Designing a minibinder for a CheY-like chemotaxis protein

The target is a CheY-like chemotaxis protein from Rhizobiaceae.

Target sequence: MPILFYVDDSKDDLFYLDYIRRKQQVDVDLFCFSNPEAAFEALEERLERGDSVPDVLIADLYMPLDSGSSLIARLRRDERFSAMRLGICSGSDAVEDRERALAAGADFYLEKPLDFTGFFRNR

Starting binder sequence: NSVDMSFEEFLRQVEEAREKGLEAFAETFRRQLGMSEAAYSALRELLEDFGEARSPEGLREIAFVIRVVLLRAREARQQ

Predicted starting complex, target first:
């Protein structure tokens, strides 16, 4: 079963994604985090336990204190997580936001509202 | 017809649309918010779920996520 980390400070968007997972009966192990630090700590804890790293991590572009782009750039520089596919999402399709996400090292960019059909395609 | 109203007022509005026509309700928001195809498709699917739901808890949950879609669509238009 694929493992997905989703990072977003919006409780509404976290609830929305979990609702869609249940509605579509998606066979994915979804872990949600309200901030980048919590997500990174969870990644390190998984390594310490000998657990698999997630297959995909998606971060919201705009979060307080620390952007999704900063988290993506940090992860891309870390060889321990090189096998993860990294995505950025936003409520906007602005060209500047998409370019910023890809420049930070994201493998793909998604406009909200999210669905699970886009998470596993190469882009 | 505004996502700025209270959640309870929004829920009542969606319940009213369930009886009067969910398609027209969806089209109204598509036009008002300039929704992307993805957002509109999500709205249509959620409204179908709302039309089929049978419990008060299910109706509230679905109305909540419909409102999330509409709020994000409005934010996308303001940028």
């Amino acid at each position: 079963m694929p493992i997905l980390f989703y990072v977003d400070d919006s409780k509404d968007d976290l609830f929305y994604l979990d609702y869609i997972r249940r509605k579509q009966q998606v066979d994915v192990d979804l872990f949600c985090f309200s901030n980048p630090e919590a997500a990174f700590e969870a990644l390190e804890e998984r390594l310490e336990r000998g657990d698999s790293v997630p297959d995909v991590l998606i971060a919201d572009l705009y979060m307080p204190l620390d952007s999704g782009s900063s988290l993506i750039a940090r992860l891309r520089r870390d060889e321990r997580f090189s096998a993860m596919r990294l995505g950025i999402c936003s409520g906007s399709d602005a060209v500047e936001d998409r370019e910023r996400a890809l420049a930070a090292g994201a493998d793909f960019y998604l406009e909200k509202p999210l669905d699970f059909t886009g998470f596993f395609r190469n882009r | 017809n505004s996502v700025d109203m209270s959640f309870e007022e929004f829920l009542r509005q969606v319940e009213e649309a369930r009886e009067k026509g969910l398609e027209a309700f969806a089209e109204t928001f598509r036009r008002q918010l300039g929704m992307s195809e993805a957002a509109y498709s999500a709205l249509r699917e959620l409204l179908e779920d709302f039309g089929e739901a049978r419990s008060p808890e299910g109706l509230r949950e679905i109305a909540f996520v419909i409102r999330v879609v509409l709020l994000r669509a409005r934010e996308a238009r303001q940028q």

All structures and binding effects described here are computed predictions, and none has been measured.

What does I62V+V68M do to the starting binder? Both positions lie in its fourth helix, where Ile62 rests on the target's Tyr19 and Val68 on the target's Asp12 and Tyr16.

Result: The design scores far below the start. Val62 and Met68 keep the same partners, but binder Phe64 loses target Asp12, and binder Arg72 loses its hydrogen bond to target Ser10. The longer methionine may disturb its neighbours, though either replacement could be responsible.

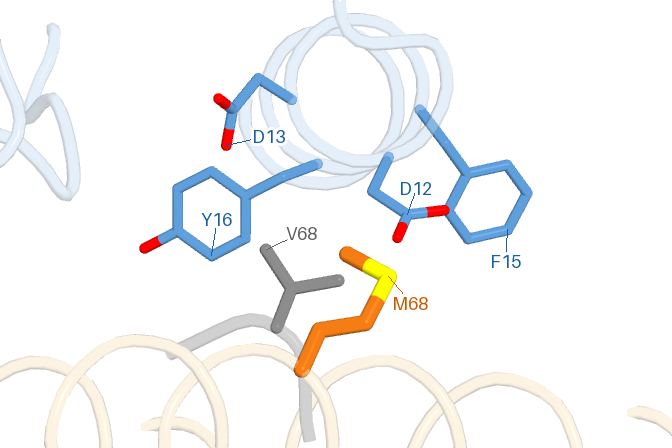
V68M beside target Asp12, Asp13, Phe15 and Tyr16, with the old side chain gray, the new one orange and target residues blue. The close-ups each come from a single predicted structure, whose polar contacts are dashed; the description keeps to bonds found in a majority of the models.

How does L46Y+V68K fare? Leu46, in the binder's third helix, lies against target Tyr19, while Val68 meets target Asp12 and Tyr16.

Result: This is a much poorer predicted binder than the start, with no reliable placement on the target. Lysine might seem a good partner for Asp12, but it probably offers Tyr16 a less suitable surface than valine does. The larger tyrosine may also crowd Tyr19.

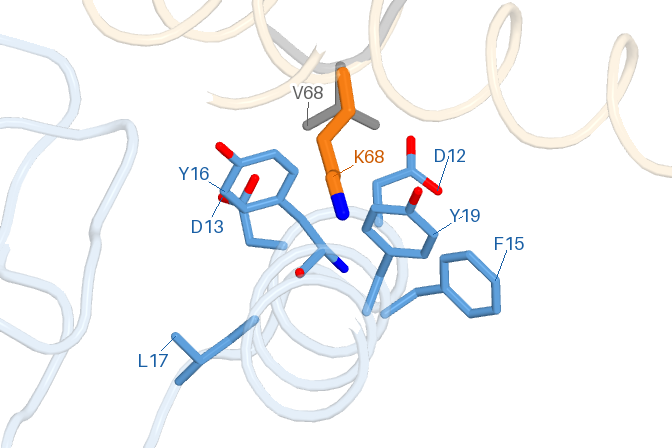
V68K laid onto the earlier design's pose, near target Asp12, Asp13, Phe15 and Tyr16.

What happens with D49R+V65S? Binder Asp49, in the third helix, hydrogen-bonds to target Tyr19 and forms a salt bridge with target Lys23. Binder Val65 sits against the target's Phe15, Tyr16 and Tyr19.

Result: It scores far below the start, and its position on the target is uncertain. Arginine would put a positive charge by Lys23, and serine a hydroxyl among aromatic rings. Either could be costly.

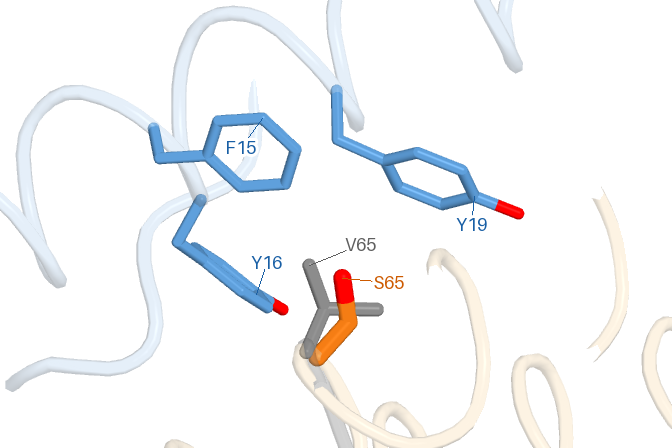
V65S laid onto the earlier design's pose, with target Phe15, Tyr16 and Tyr19.

And D49S+V65L, at the same positions? The binder's partner for target Tyr19 and Lys23 becomes neutral, and the side chain facing the target's aromatic rings grows while staying hydrophobic.

Result: Predicted binding is far poorer than for the start, and no dependable complex emerges. Leucine may be too large for this spot, and serine cannot supply aspartate's salt bridge.

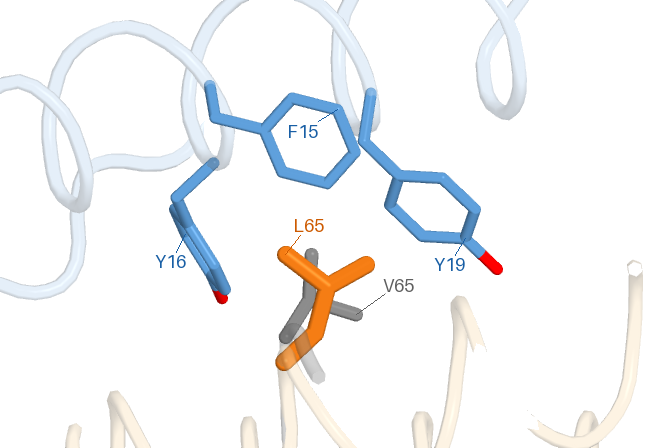
V65L with target Phe15, Tyr16 and Tyr19.

What comes of A42P+F64Y+A76E+R77E? Binder Phe64 lies on target Asp12 and Phe15. Binder Ala42 only grazes target Tyr16 and Pro113, binder Ala76 brushes target Gly91, and binder Arg77 has no lasting contact.

Result: The design scores far below the start, and the binder shifts on the target. Tyr64 now hydrogen-bonds to target Asp13 and lies against target Tyr16, Lys112 and Pro113, while binder Arg72 loses target Ser10. The other new residues make no consistent contact. Proline may distort the third helix, but the shift cannot be assigned to one replacement.

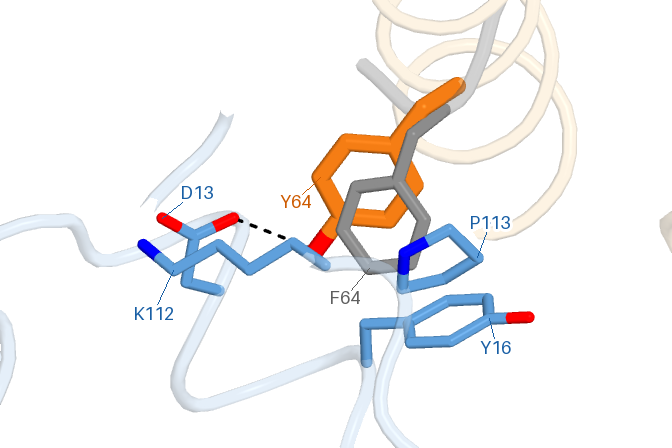
F64Y with the old binder laid onto the new pose, beside target Asp13, Tyr16, Lys112 and Pro113.

How does A38L+E61M+I62V+F64W compare? Binder Glu61 touches target Phe15 and Tyr19 and forms a salt bridge with target Arg22. The binder's Ala38 skims target Pro113, its Ile62 meets Tyr19, and its Phe64 meets target Asp12 and Phe15.

Result: It is a far poorer predicted binder than the start. Leu38 reaches target Glu111, Trp64 adds a hydrogen bond to Asp12, and Val62 stays on Tyr19. Met61 keeps the aromatic contacts but cannot pair with Arg22, a loss that may outweigh the additions.

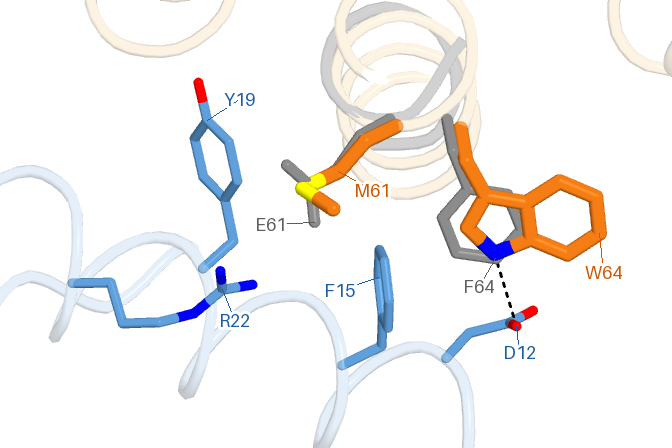
E61M+F64W with target Asp12, Phe15, Tyr19 and Arg22.

What about A39G+A42T+E61D+I62V? Binder Ala39 rests on target Pro113, and binder Ala42 grazes both it and target Tyr16. The binder's Glu61 and Ile62 share target Tyr19, with Glu61 also reaching target Phe15 and Arg22.

Result: This design scores below the start. Gly39 loses Pro113, Thr42 hardly reaches Tyr16, and Val62 keeps Tyr19. Asp61 retains only Phe15, which suggests that the negative charge needs glutamate's length to reach Arg22.

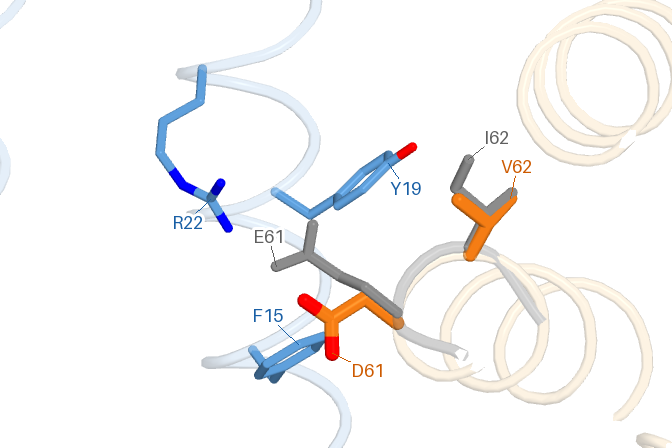
E61D+I62V with target Phe15, Tyr19 and Arg22.

What is the effect of V65N+V69L? These binder valines lie a helical turn apart and both touch target Tyr16. Val65 also touches target Phe15 and Tyr19.

Result: The design falls far below the start, without a well-defined binding position. Asparagine would bring a polar amide into a largely hydrophobic patch, which is probably unfavorable, and leucine may crowd Tyr16.

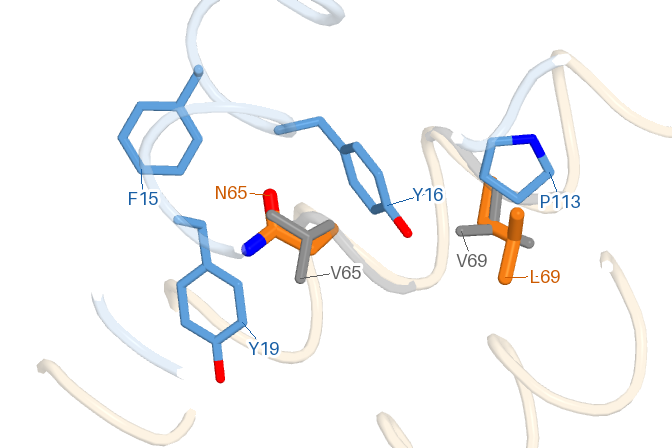
V65N+V69L laid onto the earlier design's pose, with target Phe15, Tyr16, Tyr19 and Pro113.

Where does S36H+D49Y+E61W+I62M land? Ser36, in a binder loop, just brushes target Glu111. The binder's Asp49, Glu61 and Ile62 all contact target Tyr19, and the acidic pair forms salt bridges with target Lys23 and Arg22, respectively.

Result: It scores far below the start and cannot be placed with confidence. A plausible reason is that bulky aromatic rings replace both acids, giving up their charge pairing and crowding Tyr19.

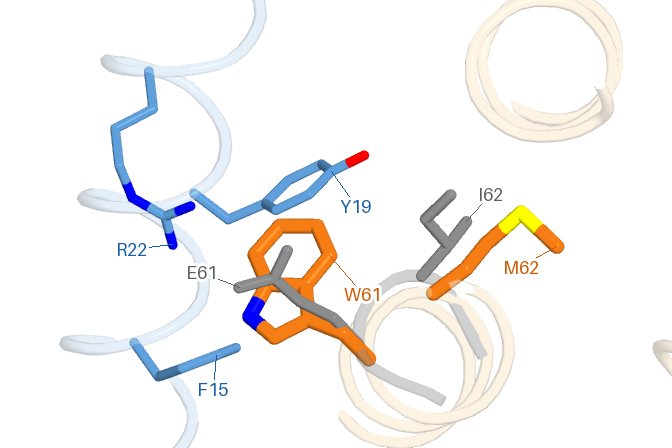
E61W+I62M laid onto the earlier design's pose, with target Phe15, Tyr19 and Arg22.

What follows from F64V+R72P? Binder Phe64 covers target Asp12 and Phe15. Farther along the fourth helix, Arg72 hydrogen-bonds to target Ser10 and pairs with target Asp13, although it sits near the like charge of target Lys112.

Result: A much poorer predicted binder than the start emerges, with no trustworthy arrangement on the target. Proline cannot make arginine's polar contacts and lacks the backbone NH that a helix uses, so it is a likely contributor.

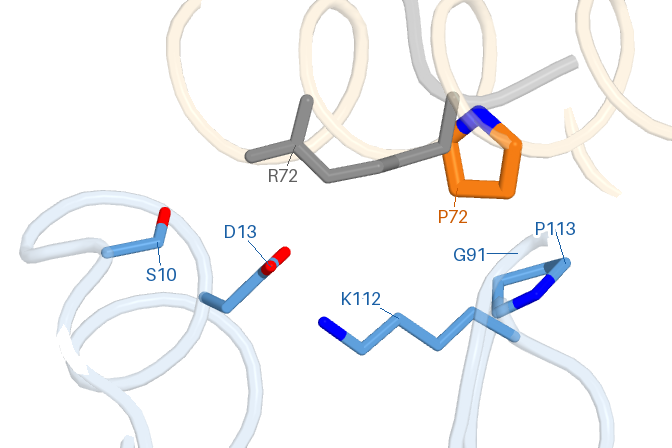
R72P with target Ser10, Asp13, Gly91, Lys112 and Pro113.

How does A38K+V65A turn out? Binder Ala38, in the third helix, has only a glancing contact with target Pro113, and binder Val65 faces target Phe15, Tyr16 and Tyr19.

Result: It scores above the start and becomes the best design so far, so both replacements carry forward. Lys38 hydrogen-bonds to the target backbone at Glu111 and Pro113. Ala65 keeps Tyr16 and Tyr19 but gives up Phe15, and binder Asp49 loses its hydrogen bond to Tyr19. Lysine may anchor this edge of the interface while alanine lets the helix sit comfortably against the rings, but their contributions cannot be separated.

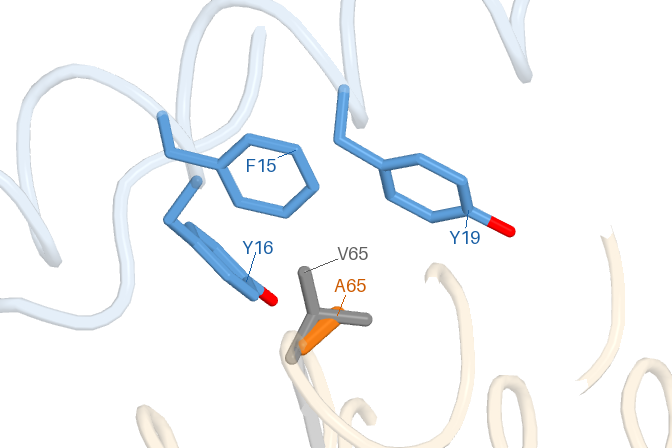
V65A with target Phe15, Tyr16 and Tyr19.

On this new background, what does L46Y+E61D+A65Y+R72T do? The binder's Leu46, Glu61 and Ala65 all touch target Tyr19. Glu61 also meets target Phe15 and Arg22, Ala65 meets target Tyr16, and binder Arg72 holds target Ser10 and Asp13.

Result: The design scores far below the best so far, and its placement is unresolved. The tyrosines probably overfill the space around Tyr19, while the shorter residues at 61 and 72 would be expected to lose their salt bridges.

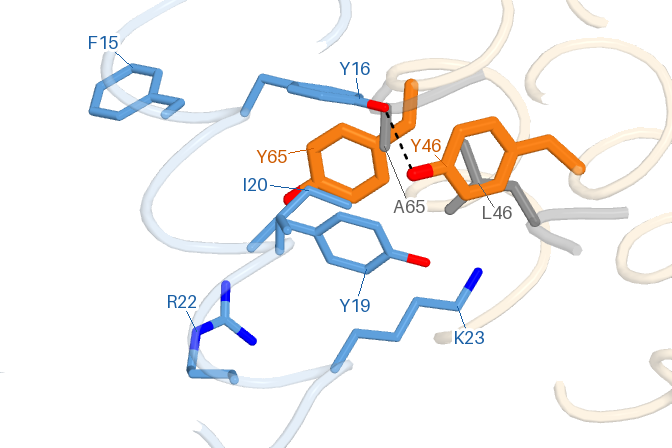
L46Y+A65Y with target Phe15, Tyr16, Tyr19, Ile20, Arg22 and Lys23.

What happens with D49E+F64N+A65I+A76K? Binder Asp49 pairs with target Lys23, and binder Phe64 lies on target Asp12 and Phe15. The binder's Ala65 meets target Tyr16 and Tyr19, and its Ala76 skims target Gly91.

Result: This is a far poorer predicted binder than the best design so far. Lys76 gains salt bridges to target Asp93 and Glu111, and Ile65 adds Phe15. However, Glu49 trades Lys23 for a hydrogen bond to Tyr19, and Asn64 scarcely reaches Asp12. New charge pairs at the edge apparently cannot make up for those losses, or for the extra bulk at 65.

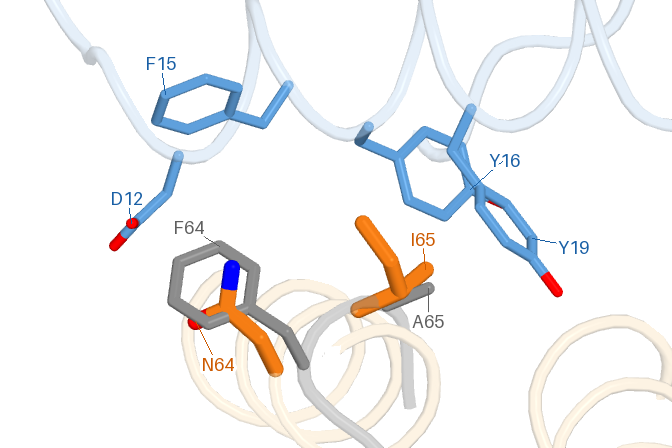
F64N+A65I with target Asp12, Phe15, Tyr16 and Tyr19.

How does A42E+V69I fare? Binder Ala42 lightly touches target Tyr16 and Pro113, and binder Val69 now rests against both.

Result: It scores far below the best design so far. Glu42 lies against Tyr16 and hydrogen-bonds to it, Ile69 keeps valine's partners, and binder Lys38 gains a salt bridge to target Asp115. These contacts do not explain the drop, though partly burying a charge could carry a cost.

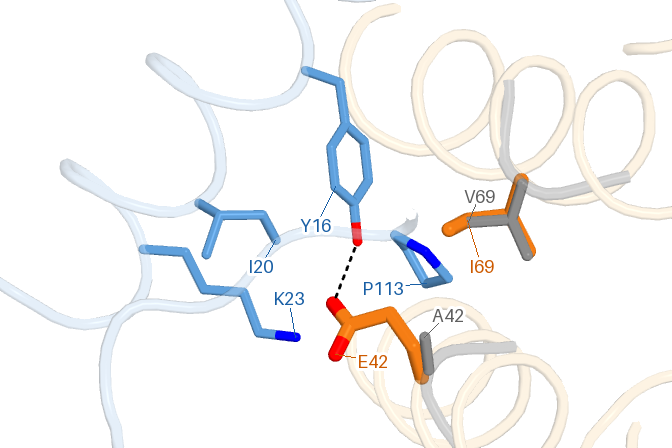
A42E+V69I with target Tyr16, Ile20, Lys23 and Pro113.

What about D49E+A65S? It lengthens the binder acid paired with target Lys23 and adds a hydroxyl to the alanine facing target Tyr16 and Tyr19.

Result: Predicted binding is poorer than for the best design so far. Glu49 keeps the salt bridge and adds a hydrogen bond to Tyr19, and Ser65 keeps both tyrosines, but binder Ile62 loses Tyr19. Even a small polar group may be unwelcome at 65, which would fit the earlier serine and asparagine designs.

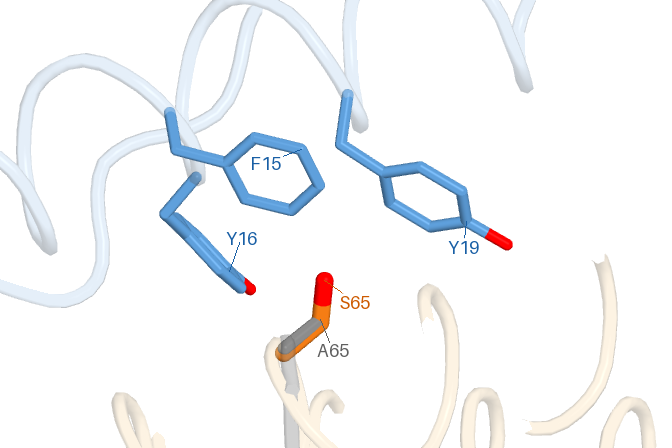
A65S with target Phe15, Tyr16 and Tyr19.

What comes of M5V+S36K+G58D+V68I? The binder's Met5 and Gly58 have no consistent contact with the target. Its loop residue Ser36 grazes target Glu111, and its Val68 sits on target Asp12 and Tyr16.

Result: This is a better predicted binder and becomes the best design so far, with all four replacements kept. Lys36 forms salt bridges with target Asp93 and Glu111, and Ile68 adds target Phe15 to valine's contacts. Val5 and Asp58 stay out of the interface, while binder Ile62 loses target Tyr19 and binder Phe64 loses Asp12. The gain plausibly comes from the charge pairing, the fuller packing at 68, or both.

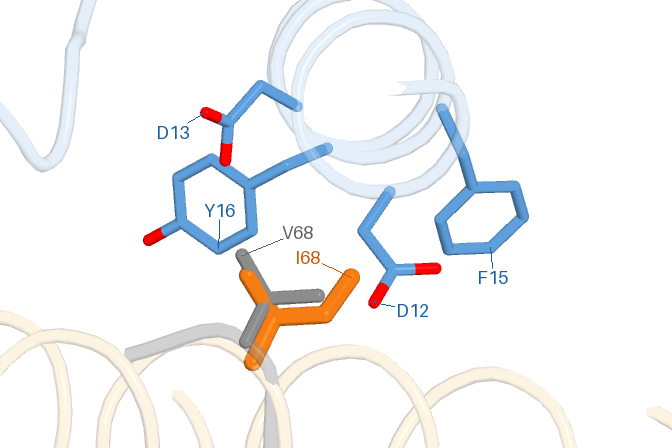
V68I with target Asp12, Asp13, Phe15 and Tyr16.

How does E45I+I68L compare with that? Binder Glu45, in the third helix, forms a salt bridge with target Lys23, and binder Ile68 touches target Asp12, Phe15 and Tyr16.

Result: The design scores far below the best so far. Ile45 only brushes target Gln24, and binder Asp49 also loses its salt bridge with Lys23. Leu68 loses Phe15, although the binder's Ile62 and Phe64 regain target Tyr19 and Asp12. Leaving Lys23 unpaired probably hurts, and position 68 may prefer a side chain that branches near the backbone, as valine and isoleucine do.

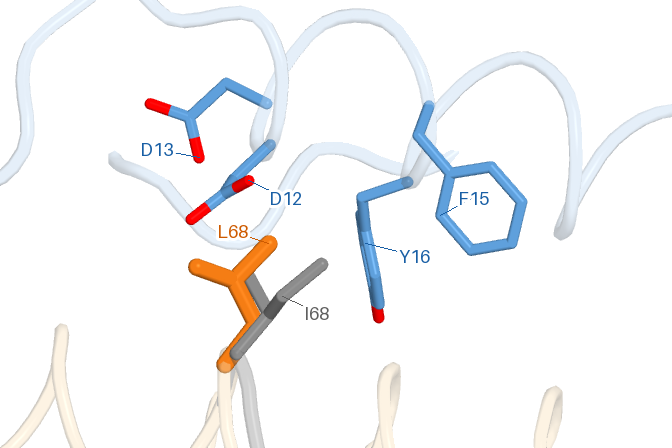
I68L with target Asp12, Asp13, Phe15 and Tyr16.

What is the effect of F64R+R77K? Binder Phe64 now rests only on target Phe15, and binder Arg77 has no regular partner on the target.

Result: It scores about level with the best design so far and is not carried forward. Arg64 keeps Phe15 and adds a salt bridge to target Asp12, while Lys77 makes no lasting contact. Arginine's long chain and charge pairing may together stand in for the aromatic ring.

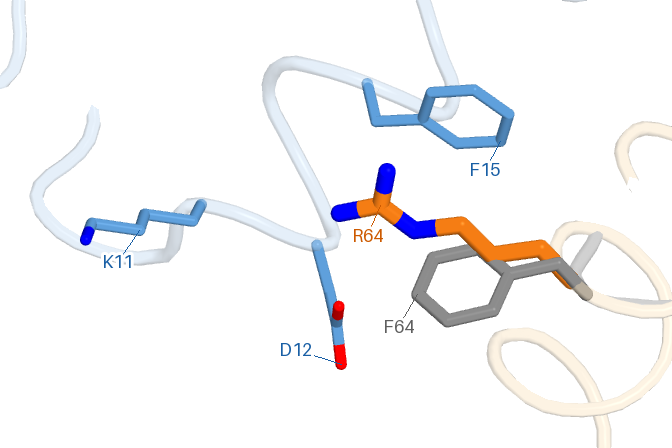
F64R with target Lys11, Asp12 and Phe15.

What does D49N+F64R do? It combines the same replacement beside target Phe15 with a neutral amide in place of binder Asp49, which pairs with target Lys23.

Result: Predicted binding is essentially unchanged, and the best design so far stays. Arg64 again meets Phe15 and pairs with target Asp12. Asn49 still touches Lys23, binder Glu45 loses its salt bridge there, and binder Ile62 regains target Tyr19. Pairing with Lys23 thus seems dispensable here, perhaps because the other contacts compensate, so its loss may not by itself explain E45I+I68L.

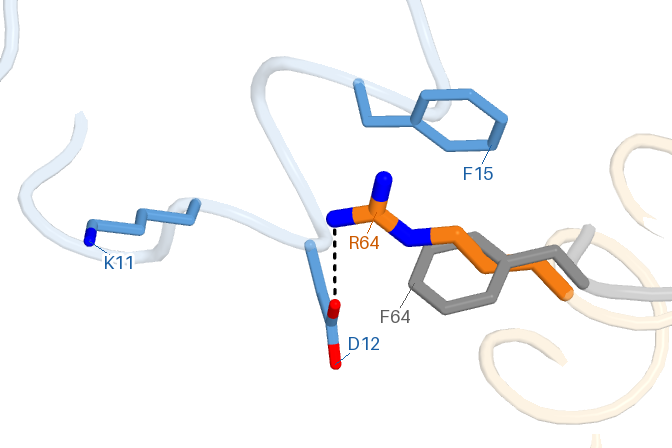
F64R, from D49N+F64R, with target Lys11, Asp12 and Phe15.

The best design overall carries M5V+S36K+A38K+G58D+V65A+V68I. It scores far above the start, and its interface is predicted with confidence.

Final binder sequence: NSVDVSFEEFLRQVEEAREKGLEAFAETFRRQLGMKEKAYSALRELLEDFGEARSPEDLREIAFAIRIVLLRAREARQQ

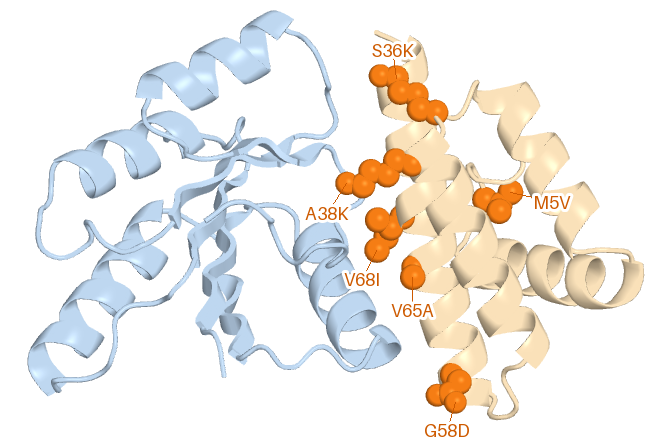
The whole final complex, with the target pale blue, the binder pale orange and side chains that differ from the start as orange spheres.

The predictions favor a binder that lays compact hydrophobic side chains against the target's helical patch of Phe15, Tyr16 and Tyr19. On the binder, that means alanine at 65, a beta-branched residue such as isoleucine at 68, valine at 69 and leucine at 46. Position 64 accepts phenylalanine or arginine, both of which reach Phe15. Because replacements always come in groups here, each preference is an inference.

Around that patch, the predictions favor complementary polar side chains with enough reach. Binder Glu61 pairs with target Arg22, binder Arg72 meets target Ser10 and Asp13, binder Lys36 pairs with target Asp93 and Glu111, and binder Lys38 holds the target backbone at Glu111 and Pro113. The binder's Glu45 and Asp49 face target Lys23, though asparagine at 49 is tolerated alongside Arg64.

The predictions disfavor large or polar residues at binder position 65, and methionine, lysine or leucine at 68. They also weigh against prolines in the interface helices and against giving up Glu61 or Arg72. Added hydrogen bonds and salt bridges do not guarantee a better predicted binder, and appear to help only when the fit against the target's aromatic patch is preserved.